The target is the ElaA protein from Schleiferiaceae. Its site combines a largely hydrophobic pocket with loops bearing tyrosine, arginine and glycine residues.

Target sequence: MLMIKEVYRFSELSAAKLYEILRIRNEIFVVEQQSVYNDTDGHDLKALHYTYWQEGELIAYSRILPRYTVYPLASIGRVCVRKPHRGQGFGRTLFSESLEILESTFGKQPIKIQAQLYLKTFYESFGFRSITDAYDDCGILHVDMVKD

Starting design, a 68-residue minibinder with three helices: MTEAEIEAAAQRFVEAFQQEVADSPDADPFDPDYLQRVRERVAARAREQGYPPAVIERLREYLGGFKQ

Co-folded model of the target and the binder:
């Protein structure tokens, strides 16, 4: 199956593509995960939007943020794969490619994430290290991590 | 089991979960179905070793809360 990978600045998104991005995020992070929060948090305007498309359908997505948006440091978040396309490692690949895209677009610099504590060892394998103790966020323990 | 024993046992299986995800070249922790499969494998391992439901429930609370 042909897969198309695209990176968009906000200004490059058509209304239809922006709708699909917000739809996949809402489906996964709010509806599927049954988590009530405001996913459209005001930072999408400065973000790079990294997308996988297959036969015109958005199947995977990540949000890449420059410095001084969510954190003083650059970050990656909203990594997700639409349910029918899971089991193929697209989330891991997308995250790895997002690190490369961040560096190539914004320059080599520290990257910060908010990680679920039970995934700490996984993020350590990409070179992230913990910078906080564990803390509760909406009932799940998290840790902040930085990759230099 | 005492509360301390339940906690210690659950933490061992949390560590097993973390190690499986870290060691597996095919791991995809951004894939909720993958994470659910690892959670189920680790919980099954705890049951097979004879740990009581209290340990299983504590383990599930740490791994992101399995909703029924």
């Amino acid at each position: 199956m042909l897969m198309i990978k695209e990176v968009y600045r906000f200004s490059e998104l058509s209304a239809a593509k922006l709708y699909e991005i917000l739809r996949i995020r809402n489906e996964i992070f709010v509806v599927e995960q049954q988590s009530v929060y405001n996913d459209t948090d005001g930072h999408d305007l400065k973000a790079l939007h990294y997308t996988y498309w297959q036969e015109g359908e958005l199947i995977a997505y990540s949000r890449i943020l420059p410095r001084y948006t969510v954190y003083p440091l650059a970050s990656i978040g909203r990594v997700c794969v639409r349910k029918p396309h899971r089991g193929q490692g697209f989330g891991r690949t997308l995250f790895s490619e997002s690190l490369e895209i961040l560096e190539s677009t914004f320059g080599k610099q520290p990257i910060k994430i908010q990680a679920q504590l039970y995934l700490k060892t996984f993020y350590e394998s990409f070179g992230f290290r913990s910078i906080t103790d564990a803390y509760d966020d909406c009932g799940i323990l998290h840790v902040d991590m930085v990759k230099d | 089991m005492t509360e301390a024993e339940i906690e210690a046992a659950a933490q061992r299986f949390v560590e097993a979960f973390q190690q499986e995800v870290a060691d597996s070249p095919d791991a995809d922790p951004f894939d909720p179905d993958y994470l659910q499969r690892v959670r189920e494998r680790v919980a099954a391992r705890a049951r097979e070793q004879g740990y009581p439901p209290a340990v299983i429930e504590r383990l599930r609370e740490y791994l992101g809360g399995f909703k029924q």

The binder's first loop places Phe30 in the pocket, while its helices gather around the target's Tyr118. Each variant is compared with the reference, the best design so far. All structures and binding changes here are computed by a model, not measured.

## Positions 30 and 63

What happens with valine in place of Phe30 and, in helix 3, asparagine in place of Leu63?

Prediction: A large loss in binding. In the reference, Phe30 nestles among the target's Val79, Gly91, Arg92, Phe95, Phe122 and Tyr123, and Leu63 meets target Tyr118. The variant cannot be placed reliably, but giving up hydrophobic surface at both spots is a plausible cause.

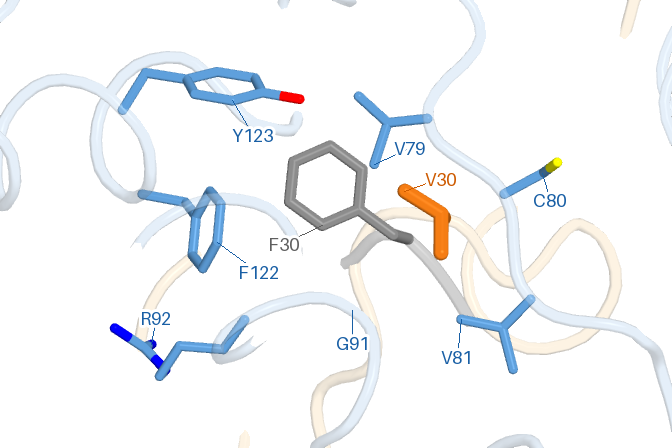
Valine (new, orange) in place of Phe30 (old, gray), with target residues in blue, including Val79, Phe122 and Tyr123. Throughout, dashed lines are the polar contacts of just the one model drawn; some don't hold up in repeat predictions, and the text doesn't count them.

## Positions 30 and 35

How about isoleucine in place of Phe30, with valine in place of Leu35 in helix 2?

Prediction: The pair is expected to weaken binding. Leu35 only grazes target Leu119, and the new contacts are uncertain. A branched aliphatic side chain may fill the pocket less well than a ring.

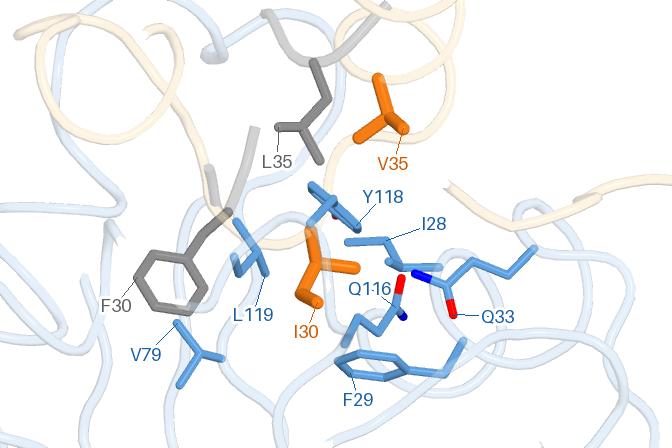
Isoleucine in place of Phe30 and valine in place of Leu35, with target Phe29, Val79, Tyr118 and Leu119.

## Positions 26 and 30

What follows from phenylalanine in place of Asp26 and tyrosine in place of Phe30, both in the first loop?

Prediction: A large gain, and this variant becomes the reference. Position 26, previously without a lasting contact, forms backbone hydrogen bonds with target Gln88 and Gly89. Tyr30 lies against target Val79, Gly91 and Leu119 and hydrogen-bonds to Tyr123, suggesting that the pocket suits a ring with a polar tip. Binder Ala22 also picks up target Arg92 and Phe122. Neither edit can be credited alone.

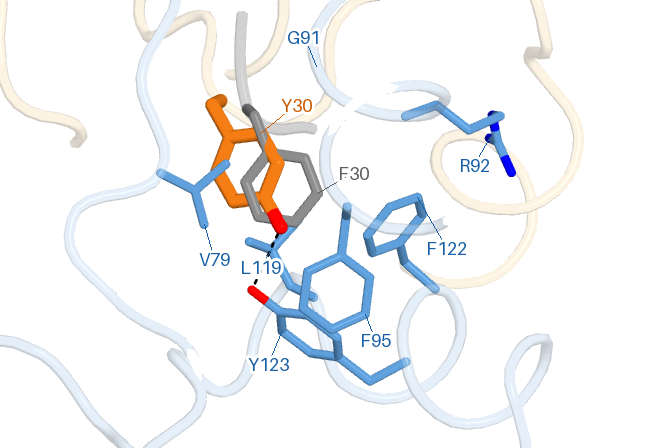
Tyrosine in place of Phe30, with target Val79, Leu119, Phe122 and Tyr123.

## Position 17

In helix 1, what does leucine in place of Phe17 do?

Prediction: The effect on binding is negative. The phenyl ring rests against target Tyr118, which leucine hardly reaches. The binder also shifts, and its Tyr30 loses the hydrogen bond to target Tyr123, so Phe17 may help seat the whole interface.

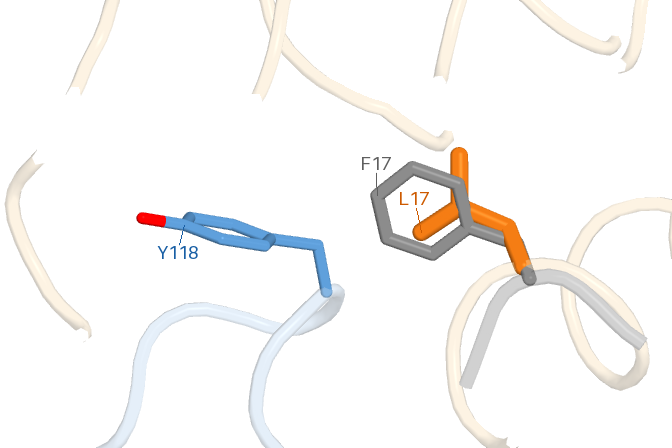
Leucine in place of Phe17, beside target Tyr118.

## Position 27

And glycine in place of Ala27, in the first loop?

Prediction: The edit is expected to strengthen binding and is kept. Alanine brushes target Gly89 and glycine brushes Arg92, which explains little. Glycine's flexibility may let the binder settle differently: its Gln68 gains a backbone hydrogen bond with target Gln33, although Tyr30 leaves target Leu119.

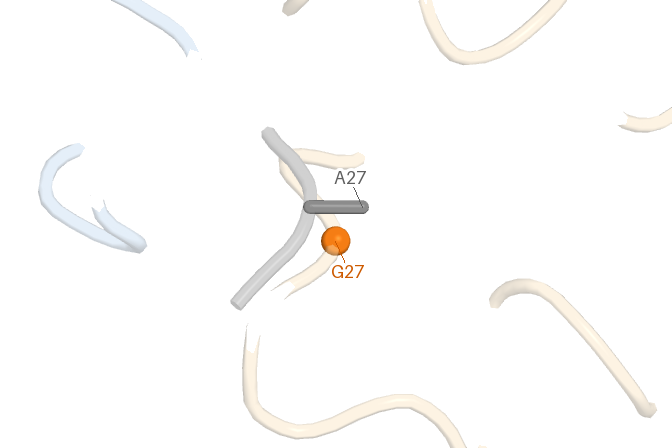
Glycine in place of Ala27, with no target residue near enough to draw.

## Position 65

How does the binder's C-terminal tail respond to methionine in place of Gly65?

Prediction: The edit is harmful. Methionine presses on target Tyr118, which glycine only skims, but binder Phe66 and Lys67 lose their hold on that tyrosine, and Lys67 also leaves target Gln33. The long side chain seems to displace its neighbours.

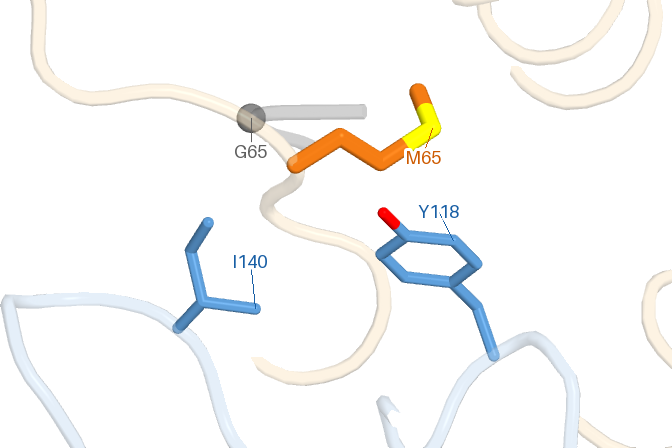
Methionine in place of Gly65, with target Tyr118 and Ile140.

## Positions 62 and 66

What of phenylalanine in place of Tyr62 in helix 3, with isoleucine in place of Phe66 in the tail?

Prediction: Binding is expected to weaken sharply. The original rings lean on target Leu141 and Tyr118, respectively. With no dependable structure for the variant, contacts cannot show which edit matters.

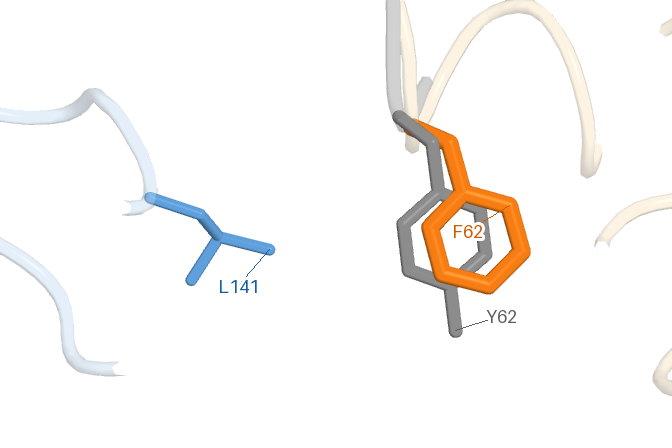
Phenylalanine in place of Tyr62, overlaid on the reference pose beside target Leu141.

## Positions 29 and 30

What if the first loop carries glutamine in place of Pro29 and phenylalanine in place of Tyr30?

Prediction: The effect is strongly negative. Gln29 keeps proline's contact with target Phe122 and adds Leu119. Phe30 stays in the pocket but cannot hydrogen-bond to target Tyr123. The missing hydroxyl, the loss of proline's rigidity, or both could be responsible.

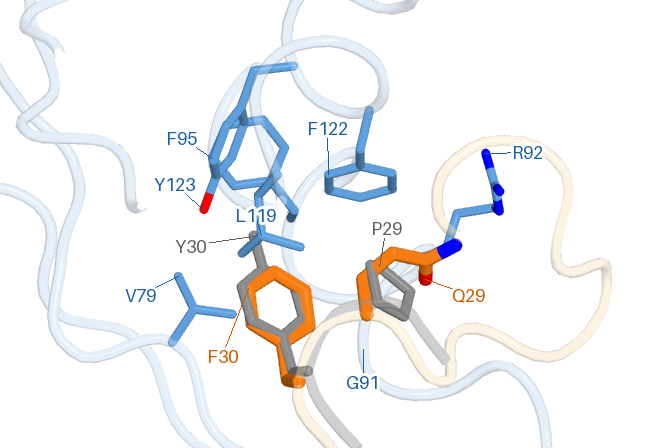
Phenylalanine in place of Tyr30 and glutamine in place of Pro29, with target Leu119, Phe122 and Tyr123.

## Positions 24 and 25

Earlier in that loop, how do aspartate in place of Ser24 and isoleucine in place of Pro25 fare?

Prediction: A large loss. Ser24 has a backbone hydrogen bond with target Arg92, whereas Asp24 finds no stable partner and Ile25 merely grazes that arginine. The binder shifts, and its Gln68 loses the bond with target Gln33, perhaps because the loop changes shape.

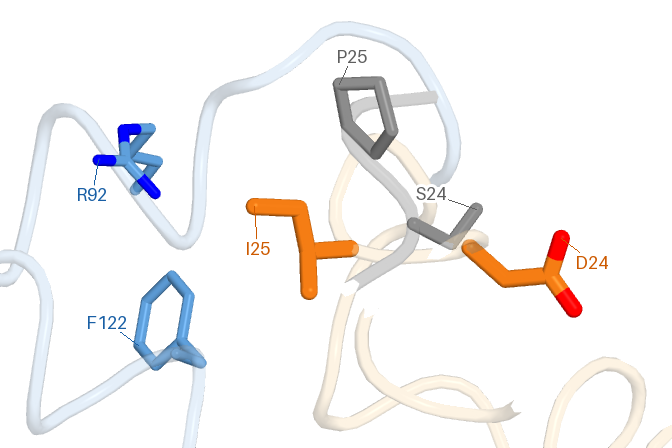
Isoleucine in place of Pro25 and aspartate in place of Ser24, with the old binder overlaid on the new pose near target Arg92 and Phe122.

## Positions 19 and 67

What comes of alanine in place of Gln19 in helix 1 and arginine in place of Lys67 in the tail?

Prediction: Together they are very harmful. Gln19 scarcely meets target Thr121, while Lys67 lies along target Gln33 and Ile140 and has a backbone hydrogen bond with Tyr118. Arginine keeps the charge, but its broader tip may fit poorly; the variant's placement is too uncertain to tell.

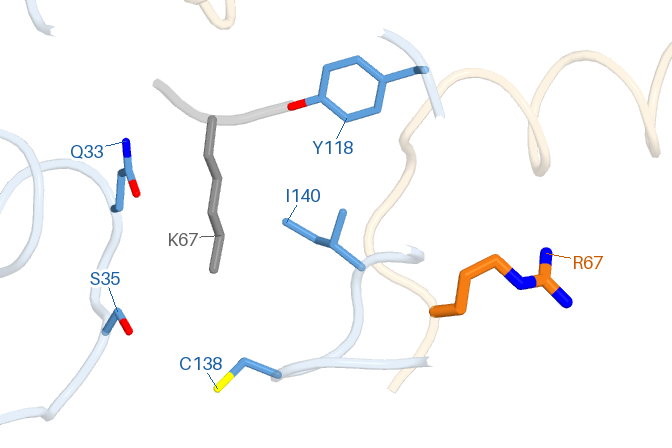
Arginine in place of Lys67, overlaid on the reference pose with target Gln33, Tyr118 and Ile140.

## Positions 29 and 66

Which way does binding move with valine in place of Pro29 and leucine in place of Phe66?

Prediction: It is expected to weaken. The binder shifts, taking position 29 from target Phe122 to Cys80, Val81 and Arg86. Position 66 trades packing against target Tyr118 for a faint touch on Leu141. The new loop contacts apparently fail to offset the losses, which include backbone hydrogen bonds with target Arg92.

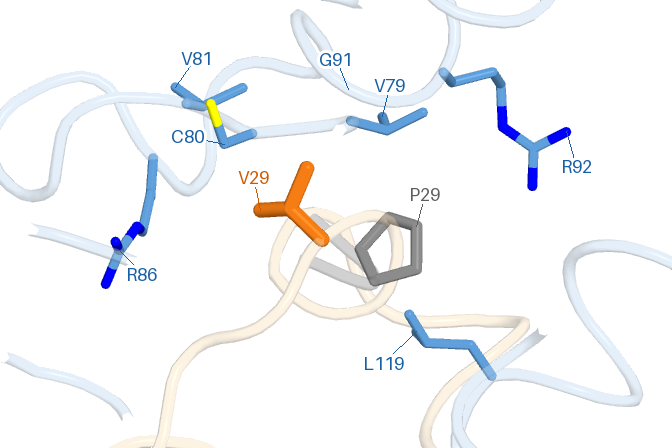
Valine in place of Pro29, with target Cys80, Val81 and Arg86.

## Positions 28 and 30

What about glutamine in place of Asp28 and aspartate in place of Tyr30?

Prediction: A large loss, with no trustworthy binding arrangement. Asp28 has only glancing contacts in the reference, but Tyr30 fills the pocket and bonds to target Tyr123. Burying a short, charged side chain there would probably be costly.

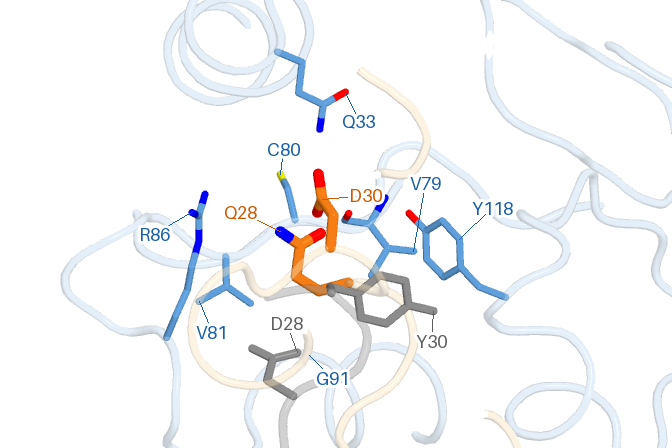
Aspartate in place of Tyr30 and glutamine in place of Asp28, overlaid on the reference pose with target Val79, Arg86 and Gly91.

## Positions 25 and 39

How do glutamate in place of Pro25 and, in helix 2, methionine in place of Arg39 affect binding?

Prediction: The pair is helpful, and both edits carry forward. Glu25, like proline, only skims the target, and neither Arg39 in this reference nor Met39 holds a lasting contact. The benefit may be indirect: binder Asp31 gains a salt bridge with target Arg86, and Tyr30 regains target Leu119.

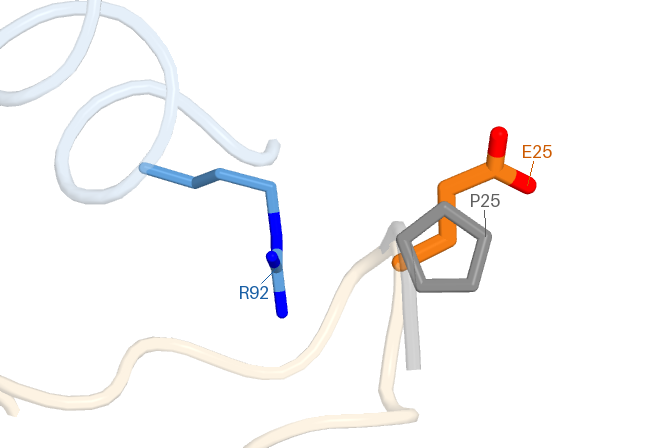
Glutamate in place of Pro25, near target Arg92.

## Position 31

What does tryptophan in place of Asp31 do in the first loop?

Prediction: It is expected to weaken binding greatly. Aspartate sits against target Arg86 and pairs with its positive charge. The variant's contacts are unresolved, but a bulky, neutral indole cannot make that salt bridge and may crowd the loop.

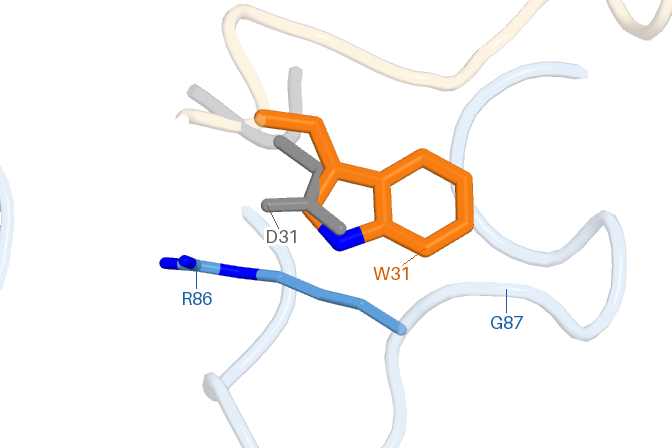
Tryptophan in place of Asp31, overlaid on the reference pose with target Arg86 and Gly87.

## Positions 26 and 65

What happens with aspartate in place of Phe26 and proline in place of Gly65?

Prediction: The effect is positive, giving a new reference. Either residue at 26 just brushes the target's Gly87 to Gly89, so the ring looks dispensable. Pro65 settles against target Ile140, which glycine hardly reaches, and binder Lys67 and Gln68 add backbone-mediated hydrogen bonds with target Gln116 and Val79, respectively. Compact, rigid proline may organize the tail where methionine disrupts it, though its effect is not isolated.

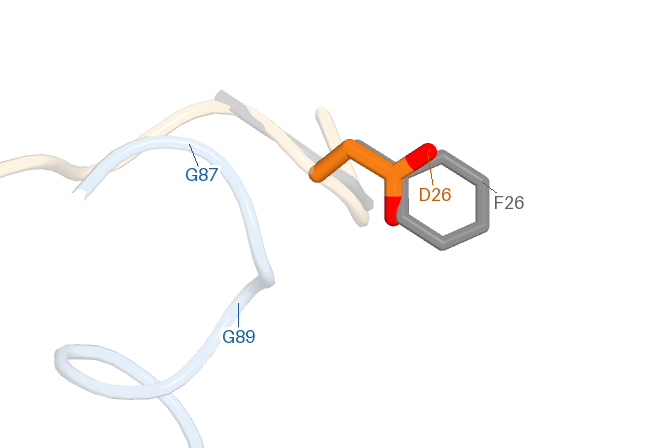
Aspartate in place of Phe26, with target Gly87 and Gly89.

## Position 62

What does phenylalanine in place of Tyr62 do on its own?

Prediction: The edit is harmless but brings no gain, so the reference stands. Both rings rest on target Leu141, apparently without needing a hydroxyl. This points toward Ile66 as the trouble in the earlier pair, although the reference has since changed.

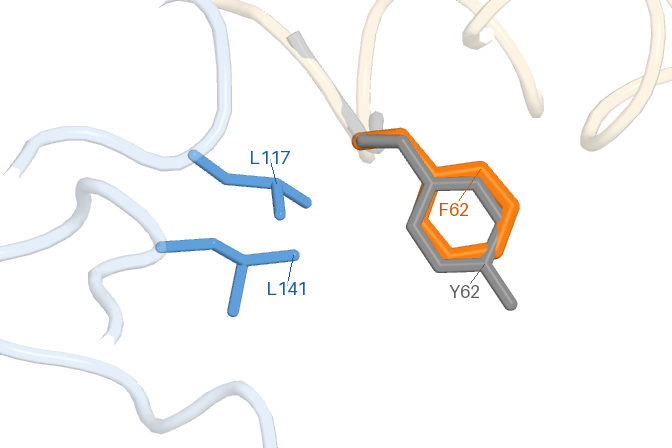
Phenylalanine in place of Tyr62, with target Leu117 and Leu141.

## Position 66

And leucine in place of Phe66, by itself?

Prediction: A loss in binding. Both side chains contact target Tyr118, so the contacts alone do not explain it. A flat aromatic ring may match the tyrosine better than leucine does.

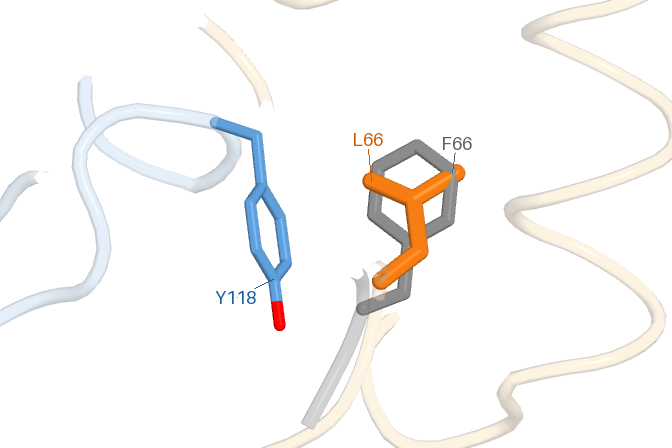
Leucine in place of Phe66, beside target Tyr118.

## What this target wants

The best design carries Glu25, Gly27, Tyr30, Met39 and Pro65, with Asp26 restored, and is predicted to bind far better than the starting design.

Its sequence: MTEAEIEAAAQRFVEAFQQEVADSEDGDPYDPDYLQRVMERVAARAREQGYPPAVIERLREYLGPFKQ

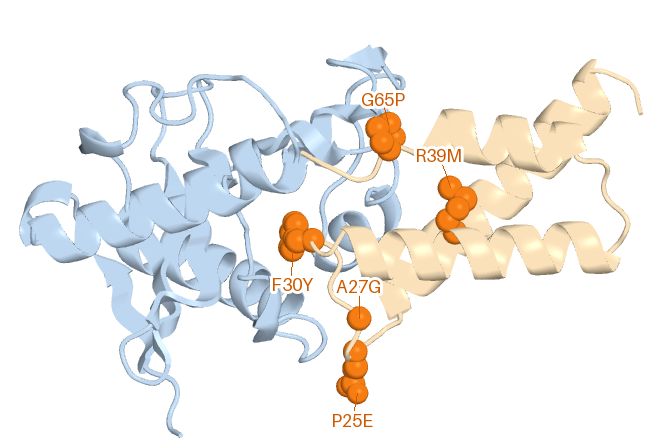
The whole final complex, with the target pale blue, the binder pale orange and side chains that differ from the start as orange spheres.

In the binder's first loop, the predictions favor tyrosine at 30, filling the pocket and hydrogen-bonding to target Tyr123, and aspartate at 31, paired with target Arg86. Glycine at 27 and proline at 29 appear to support this arrangement.

Around target Tyr118, they favor aromatic rings at binder positions 17 and 66, while either tyrosine or phenylalanine serves at 62 against target Leu141. The preferred tail has Pro65 and Lys67 against target Ile140, with backbone hydrogen bonds alongside.

They argue against leucine at 17 or 66, methionine at 65 and tryptophan at 31. Aliphatic or charged residues at 30 and replacements for Ser24, Pro29, Leu63 or Lys67 also look unfavorable, though that evidence comes only from paired edits.